The target is the ATP synthase F1 complex delta/epsilon subunit N-terminal domain-containing protein from Kiritimatiellales.

Target sequence: MAKLLRVKLITPQEVAFDGTAVAVTIPAETGEMQVYQGHIPVLARIIKGIIRIENSKTFVVCFQADEGFFRVTPDEVSLLVDQVTPMSSGRS

Starting nanobody, numbered sequentially along the chain: QVQLQESGGGLVQAGGSLRLSCAASERTDDIILMGWFRQGPGKEREFAAAIRLADGKTYYADSVKGRFTISRDNDKNTVYLQMNSLKPDDTAVYYCAAMLVFVLGLIPRAEMYDYWGQGTQVTVSS

Co-folded model of the target and the binder:
Amino acid sequence: MAKLLRVKLITPQEVAFDGTAVAVTIPAETGEMQVYQGHIPVLARIIKGIIRIENSKTFVVCFQADEGFFRVTPDEVSLLVDQVTPMSSGRS
Amino acid sequence: QVQLQESGGGLVQAGGSLRLSCAASERTDDIILMGWFRQGPGKEREFAAAIRLADGKTYYADSVKGRFTISRDNDKNTVYLQMNSLKPDDTAVYYCAAMLVFVLGLIPRAEMYDYWGQGTQVTVSS
């Protein structure tokens, strides 16, 4: 079994995503970054862009996000952004 | 695998009340939200109410807001749907459902729920 990340994407007003994921793609200020389980710890800023959360091959969620920051541990990703707008989500 | 068991359905006169229960078998660590859908005769299944287990935030369909109250007892892995001021249009099979992945804006979408109960019949007579 692949180990999963616990992912939480929040704004000051609401939770946008809470669940597990195989991968998270983040528009970090240093460049686009993709995170899988086991990633070294990171604390960095998010620039305006697309956050992509891949729960599985058939369940991917995308959010247009404003500025924020994110924290990575080997098993968790927390993202706090000023605003999010859902772009696409699909479950087959 | 989580199993959901509904109880509390039945026959009631219009204006009356019923309380539905849904117990999760165990191992609910990954369940983020639990709720209720309903399917009336000849209709598609529709969202009724849901509650986020961690913080108790509730969500209601407009058709039941003010009449139905969803609540939780995390110690028993159980959610409840208190249905007051029942109308004949509330007649339906009520299904308990559980969501492992919370996505803002998709709570009413049945395809977002991973586990389902067998359903319990609620019949509201005139």

All structures here are predicted, and every outcome is computed at the modelled interface rather than measured.

## Trial 1

R52V/V103M is computed to be strongly unfavorable against the starting design, which remains the current lead. In the lead, CDR2 residue R52 only grazes target V15, while CDR3 residue V103 rests against target F17 and V61. The variant cannot be placed on the target with confidence. Methionine may be too long for the valine's site, but the two substitutions cannot be separated.

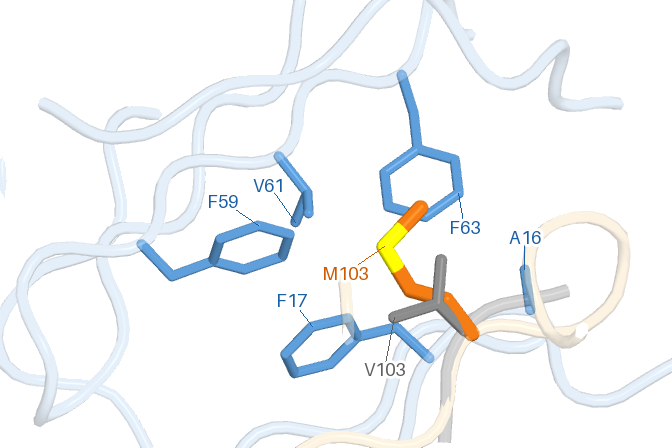
V103M near target F17, F59 and V61, with the old side chain gray, the new one orange and target residues blue. Dashes in these pictures mark polar contacts in a single prediction; the description keeps to bonds found in a majority of the models.

## Trial 2

With L104F/L106Y/D114G, all in CDR3, predicted affinity decreases sharply. F104 keeps the leucine's packing against target E14 and A16 and its backbone hydrogen bond to A16. Y106 gives up a faint touch on target S89, and G114 loses the salt bridge to target R91. Any of the three could contribute.

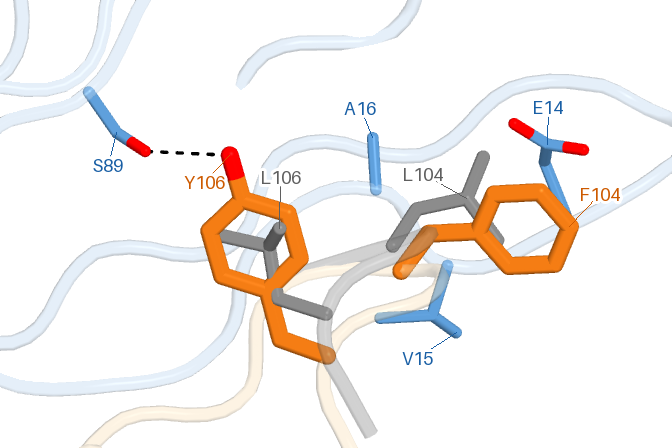
L104F and L106Y with target E14, V15, A16 and S89.

## Trial 3

D114L alone makes the modelled interaction much weaker. Leucine cannot pair with target R91 and finds no steady contact of its own. Binder V103 and L104 pick up packing on target F59 and P86, respectively, without compensating. A hydrophobic side chain may be poorly suited to this spot beside a charged residue.

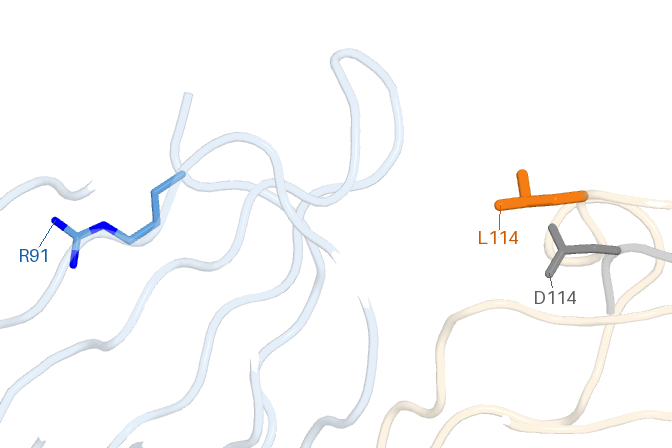
D114L beside target R91.

## Trial 4

D30S/D114S leaves predicted binding about the same, and the lead is kept. Position 30, in CDR1, has no steady target contact either way. S114 loses the R91 salt bridge and brings the same extra packing seen with leucine, so the missing bridge probably does not explain trial 3 by itself. A small polar residue may be acceptable here, although D30S could be masking a cost.

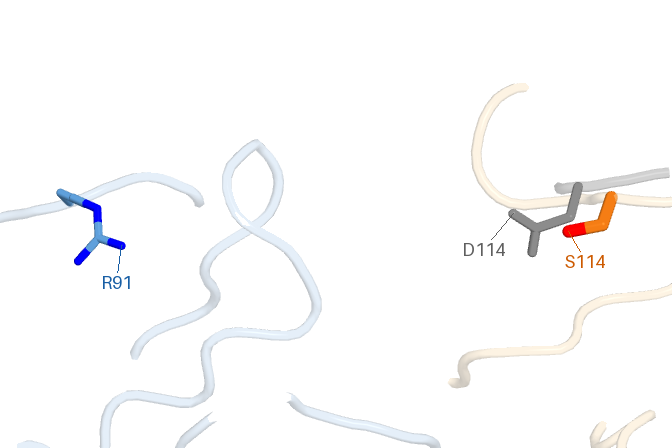
D114S beside target R91.

## Trial 5

F102W is far inferior by the score. In CDR3, F102 lies against target V15 and D18 and forms a backbone hydrogen bond with D18. Tryptophan keeps all of this, adds packing on target A16 and F17, and hydrogen bonds to the V15 backbone. These richer contacts do not explain the loss.

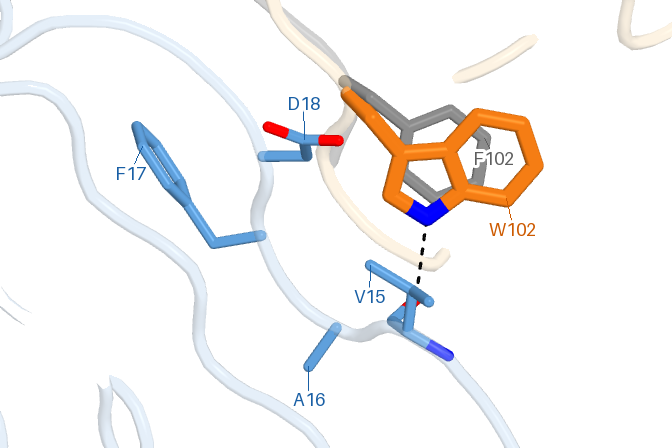
F102W along target V15, A16, F17 and D18.

## Trial 6

Predicted affinity increases with I31T/L33A/R52Y, which becomes the current lead. Where R52 only brushed target V15, Y52 packs against V15 and D18 and hydrogen bonds to D18. Tyrosine suits this pair, offering a ring to the valine and a hydroxyl to the aspartate. CDR1 positions 31 and 33 make no steady target contact before or after, so Y52 is the likeliest contributor, though it is not isolated.

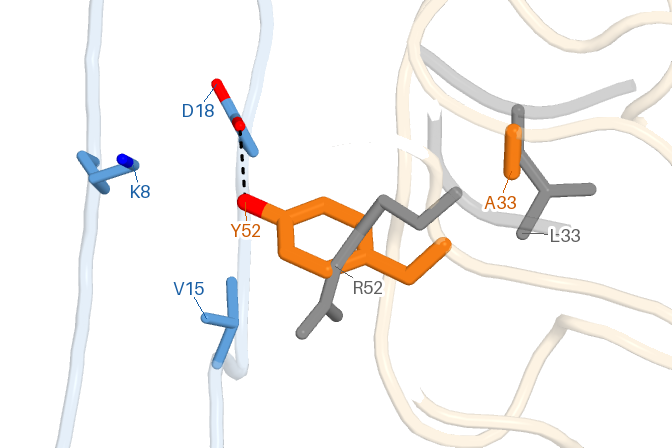
R52Y and L33A with target K8, V15 and D18.

## Trial 7

I32K/P108G is computed to be favorable and is carried forward. In CDR1, I32 merely rested against target D18, whereas K32 keeps that packing and adds a salt bridge. CDR3 position 108 has no steady contact as either residue, but glycine may let the loop settle differently. Binder V101 gains packing on target F59, M112 gains a backbone hydrogen bond to target R91, and D114 switches its salt bridge from target K57 to R91. The gain belongs to the pair.

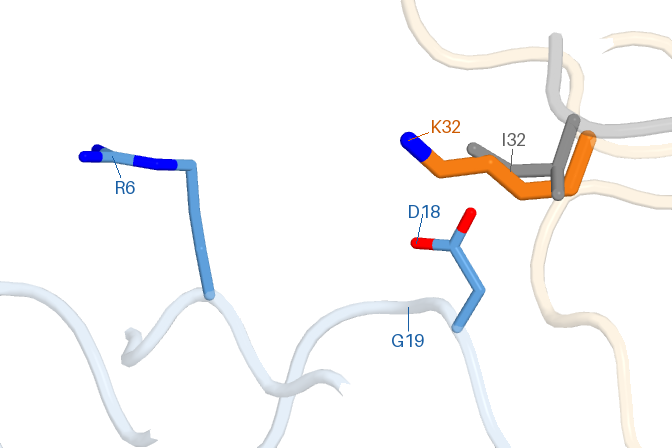
I32K near target R6, D18 and G19.

## Trial 8

Predicted binding is much weaker with Y52N/L106I. N52 loses the tyrosine's packing on target V15 and D18 and its hydrogen bond, probably because asparagine is too short to reach. I106 trades a faint touch on target S89 for packing on F59. The lost tyrosine contacts are a plausible cause, but I106 may share in it.

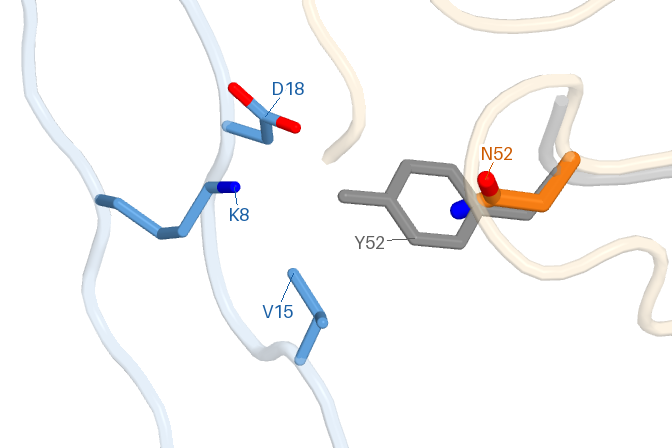
Y52N with target K8, V15 and D18.

## Trial 9

The modelled interaction gets weaker with K32A/M112F. A32 loses the salt bridge and scarcely reaches target D18. In CDR3, F112 packs against target F59 and R91 as methionine did, while the backbone hydrogen bond to R91 passes to binder E111. With those contacts largely preserved, the result is consistent with a useful charge at position 32.

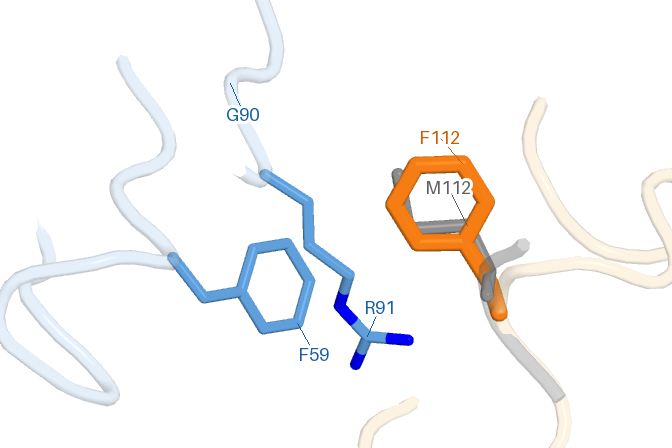
M112F with target F59, G90 and R91.

## Trial 10

V103W is far inferior to the lead by the score. Valine sits against target F17 and V61, while tryptophan leaves F17 and extends to F63 and S89. Binder V101 also loses target F59, M112 loses its hydrogen bond to R91, and D114 swaps R91 for K57. The large ring appears to displace CDR3 from its seat.

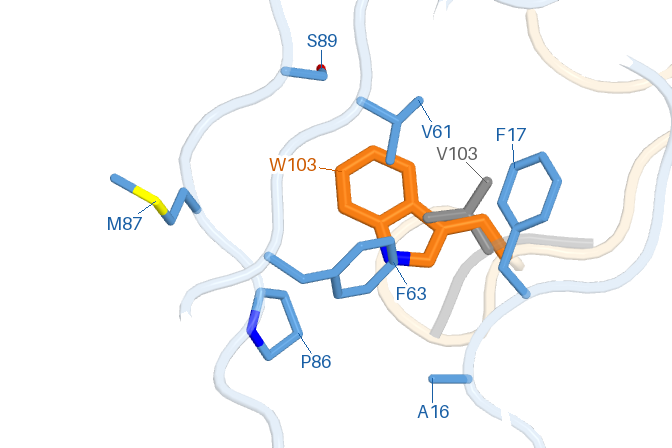
V103W among target F17, V61, F63 and S89.

## Trial 11

Predicted affinity decreases greatly with V103Y/L104V. V104 preserves the contacts with target E14 and A16. Y103 leaves target F17, packs against V61, F63 and P86, and hydrogen bonds to the backbone of C62 and M87, while binder M112 again loses its bond to R91. The resemblance to trial 10 points to excess bulk at 103, though L104V may contribute.

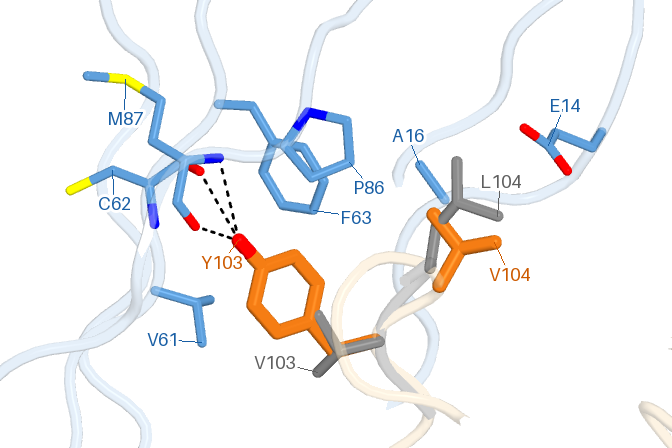
V103Y and L104V with target E14, A16, V61, C62, F63, P86 and M87.

## Trial 12

F102I is computed to be roughly neutral and is not adopted. Isoleucine loses the packing on target V15 but retains the backbone hydrogen bond with D18. Binder V101 and L104 gain contact with target G19 and P86, respectively. The aromatic ring seems dispensable, although trial 5 shows that holding the backbone bond is not sufficient.

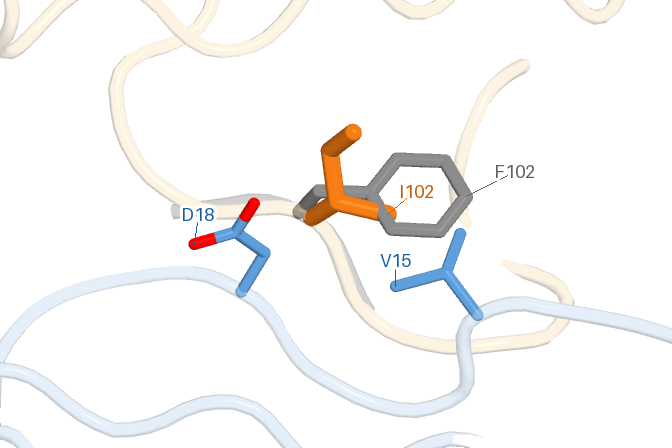
F102I beside target V15 and D18.

## Trial 13

With G105A, the modelled interaction gets stronger, and this variant becomes the current lead. The CDR3 glycine had no steady target contact, whereas alanine's methyl group meets the nonpolar ring of target P86. Binder F102 also regains packing on target D18. Alanine probably fills a small gap and may steady the loop as well.

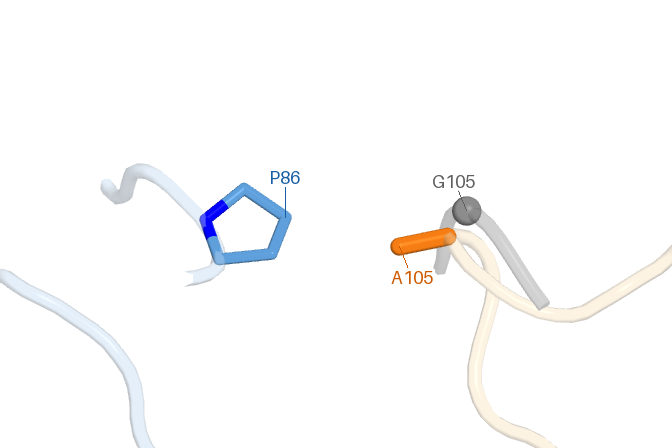
G105A next to target P86.

## Trial 14

F102R/A105Y/L106Q is computed to be unfavorable. R102 keeps the contacts with target V15 and D18 but forms no salt bridge, Y105 still meets target P86, and Q106 pulls back from target S89. Binder Y52, though unchanged, loses its packing and hydrogen bond. That indirect loss may explain the result, but it cannot be traced to one substitution.

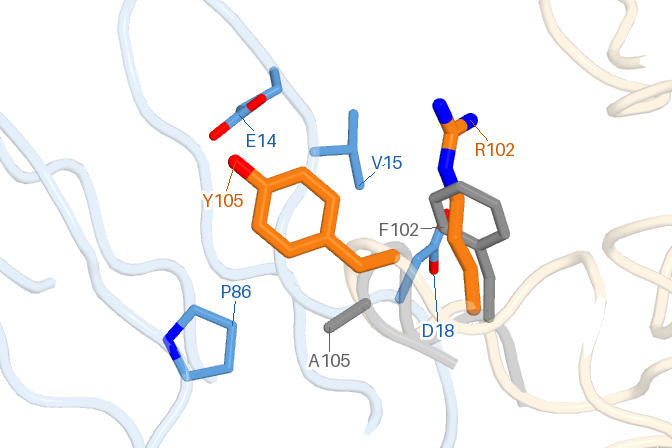
F102R and A105Y with target E14, V15, D18 and P86.

## Trial 15

Predicted binding is far weaker with V101T/L106P, and no reliable pose emerges. In the lead, V101 lies against target F17 and F59, and L106 against S89. Threonine would put a hydroxyl next to two aromatic rings, and proline would restrict the CDR3 backbone. Either could be disruptive, but without a dependable structure both explanations are tentative.

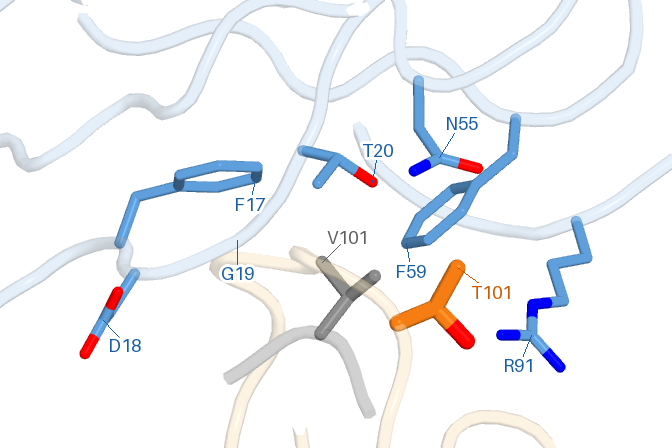
V101T, laid onto the earlier design's pose, near target F17, G19 and F59.

## Trial 16

Y52F/F102Y/L106I is much inferior by the score. F52 still packs against target V15 and D18 but lacks the hydroxyl that bonded to D18. Y102 reproduces the phenylalanine's contacts, and I106 moves from target S89 to F59. The missing hydrogen bond may matter, but L106I accompanies the loss of Y52 both here and in trial 8, so their effects remain entangled.

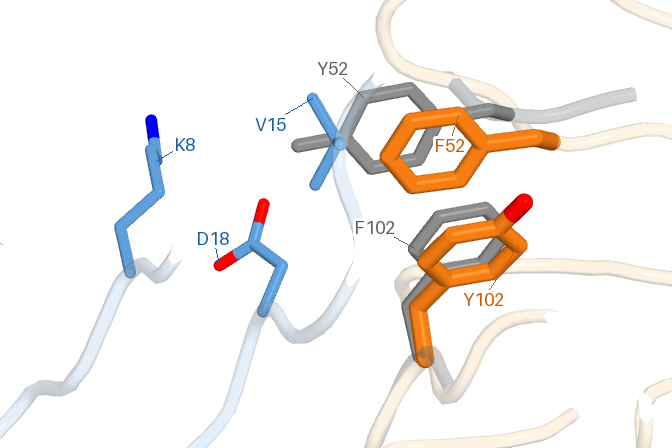
F102Y and Y52F with target K8, V15 and D18.

## Trial 17

L104R leaves predicted affinity essentially unchanged, and the lead stays. Arginine retains the packing on target E14 and A16 and the backbone hydrogen bond with A16, and adds a salt bridge to E14. The cost of desolvating and ordering a long charged side chain may offset the new pairing.

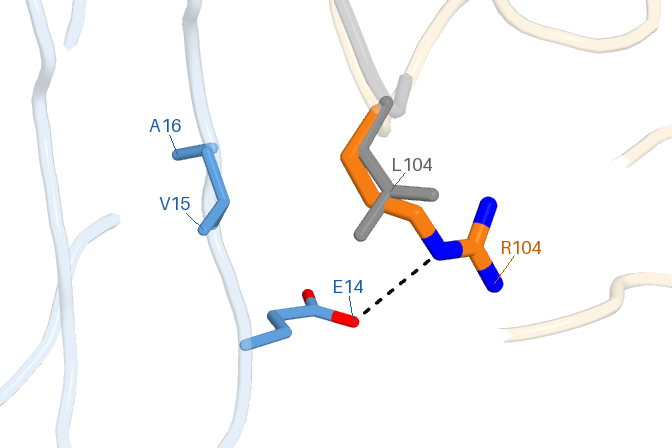
L104R with target E14, V15 and A16.

## What the predictions favor

The best design overall comes from trial 13. It carries I31T/I32K/L33A/R52Y/G105A/P108G, has a confidently modelled interface, and is predicted to bind far more strongly than the starting nanobody.

Final sequence: QVQLQESGGGLVQAGGSLRLSCAASERTDDTKAMGWFRQGPGKEREFAAAIYLADGKTYYADSVKGRFTISRDNDKNTVYLQMNSLKPDDTAVYYCAAMLVFVLALIGRAEMYDYWGQGTQVTVSS

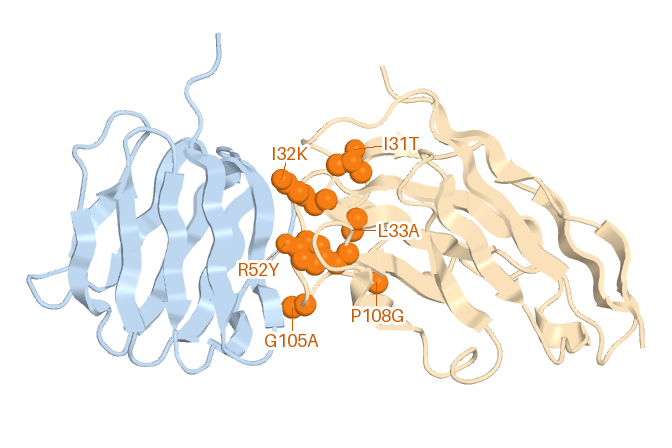
The whole final complex, with the target pale blue, the binder pale orange and side chains that differ from the start as orange spheres.

The predictions favor a CDR3 that runs along the target strand from E14 to D18, with binder positions 102 and 104 making backbone hydrogen bonds to D18 and A16. Their side chains have some latitude: phenylalanine or isoleucine serves at 102, and leucine or arginine at 104. Compact hydrophobic residues, valines at binder 101 and 103, suit the patch formed by target F17, F59 and V61, with M112 also covering F59. Alanine at binder 105 adds a small nonpolar contact with target P86.

Target D18 is best met by a positive charge at binder 32 and a tyrosine at 52 that also covers target V15, although both arrived alongside other substitutions. Binder D114 pairs with target R91, but serine appears tolerable there.

The clearest things to avoid are tryptophan at binder 102, bulky side chains at 103 and leucine at 114. Every variant that replaces V101, L106 or Y52 also fares worse, always with other changes present, so keeping them is the cautious choice. Extra contacts alone do not make predicted binding stronger, and the substitutions that are carried forward add theirs while leaving the central CDR3 contacts in place.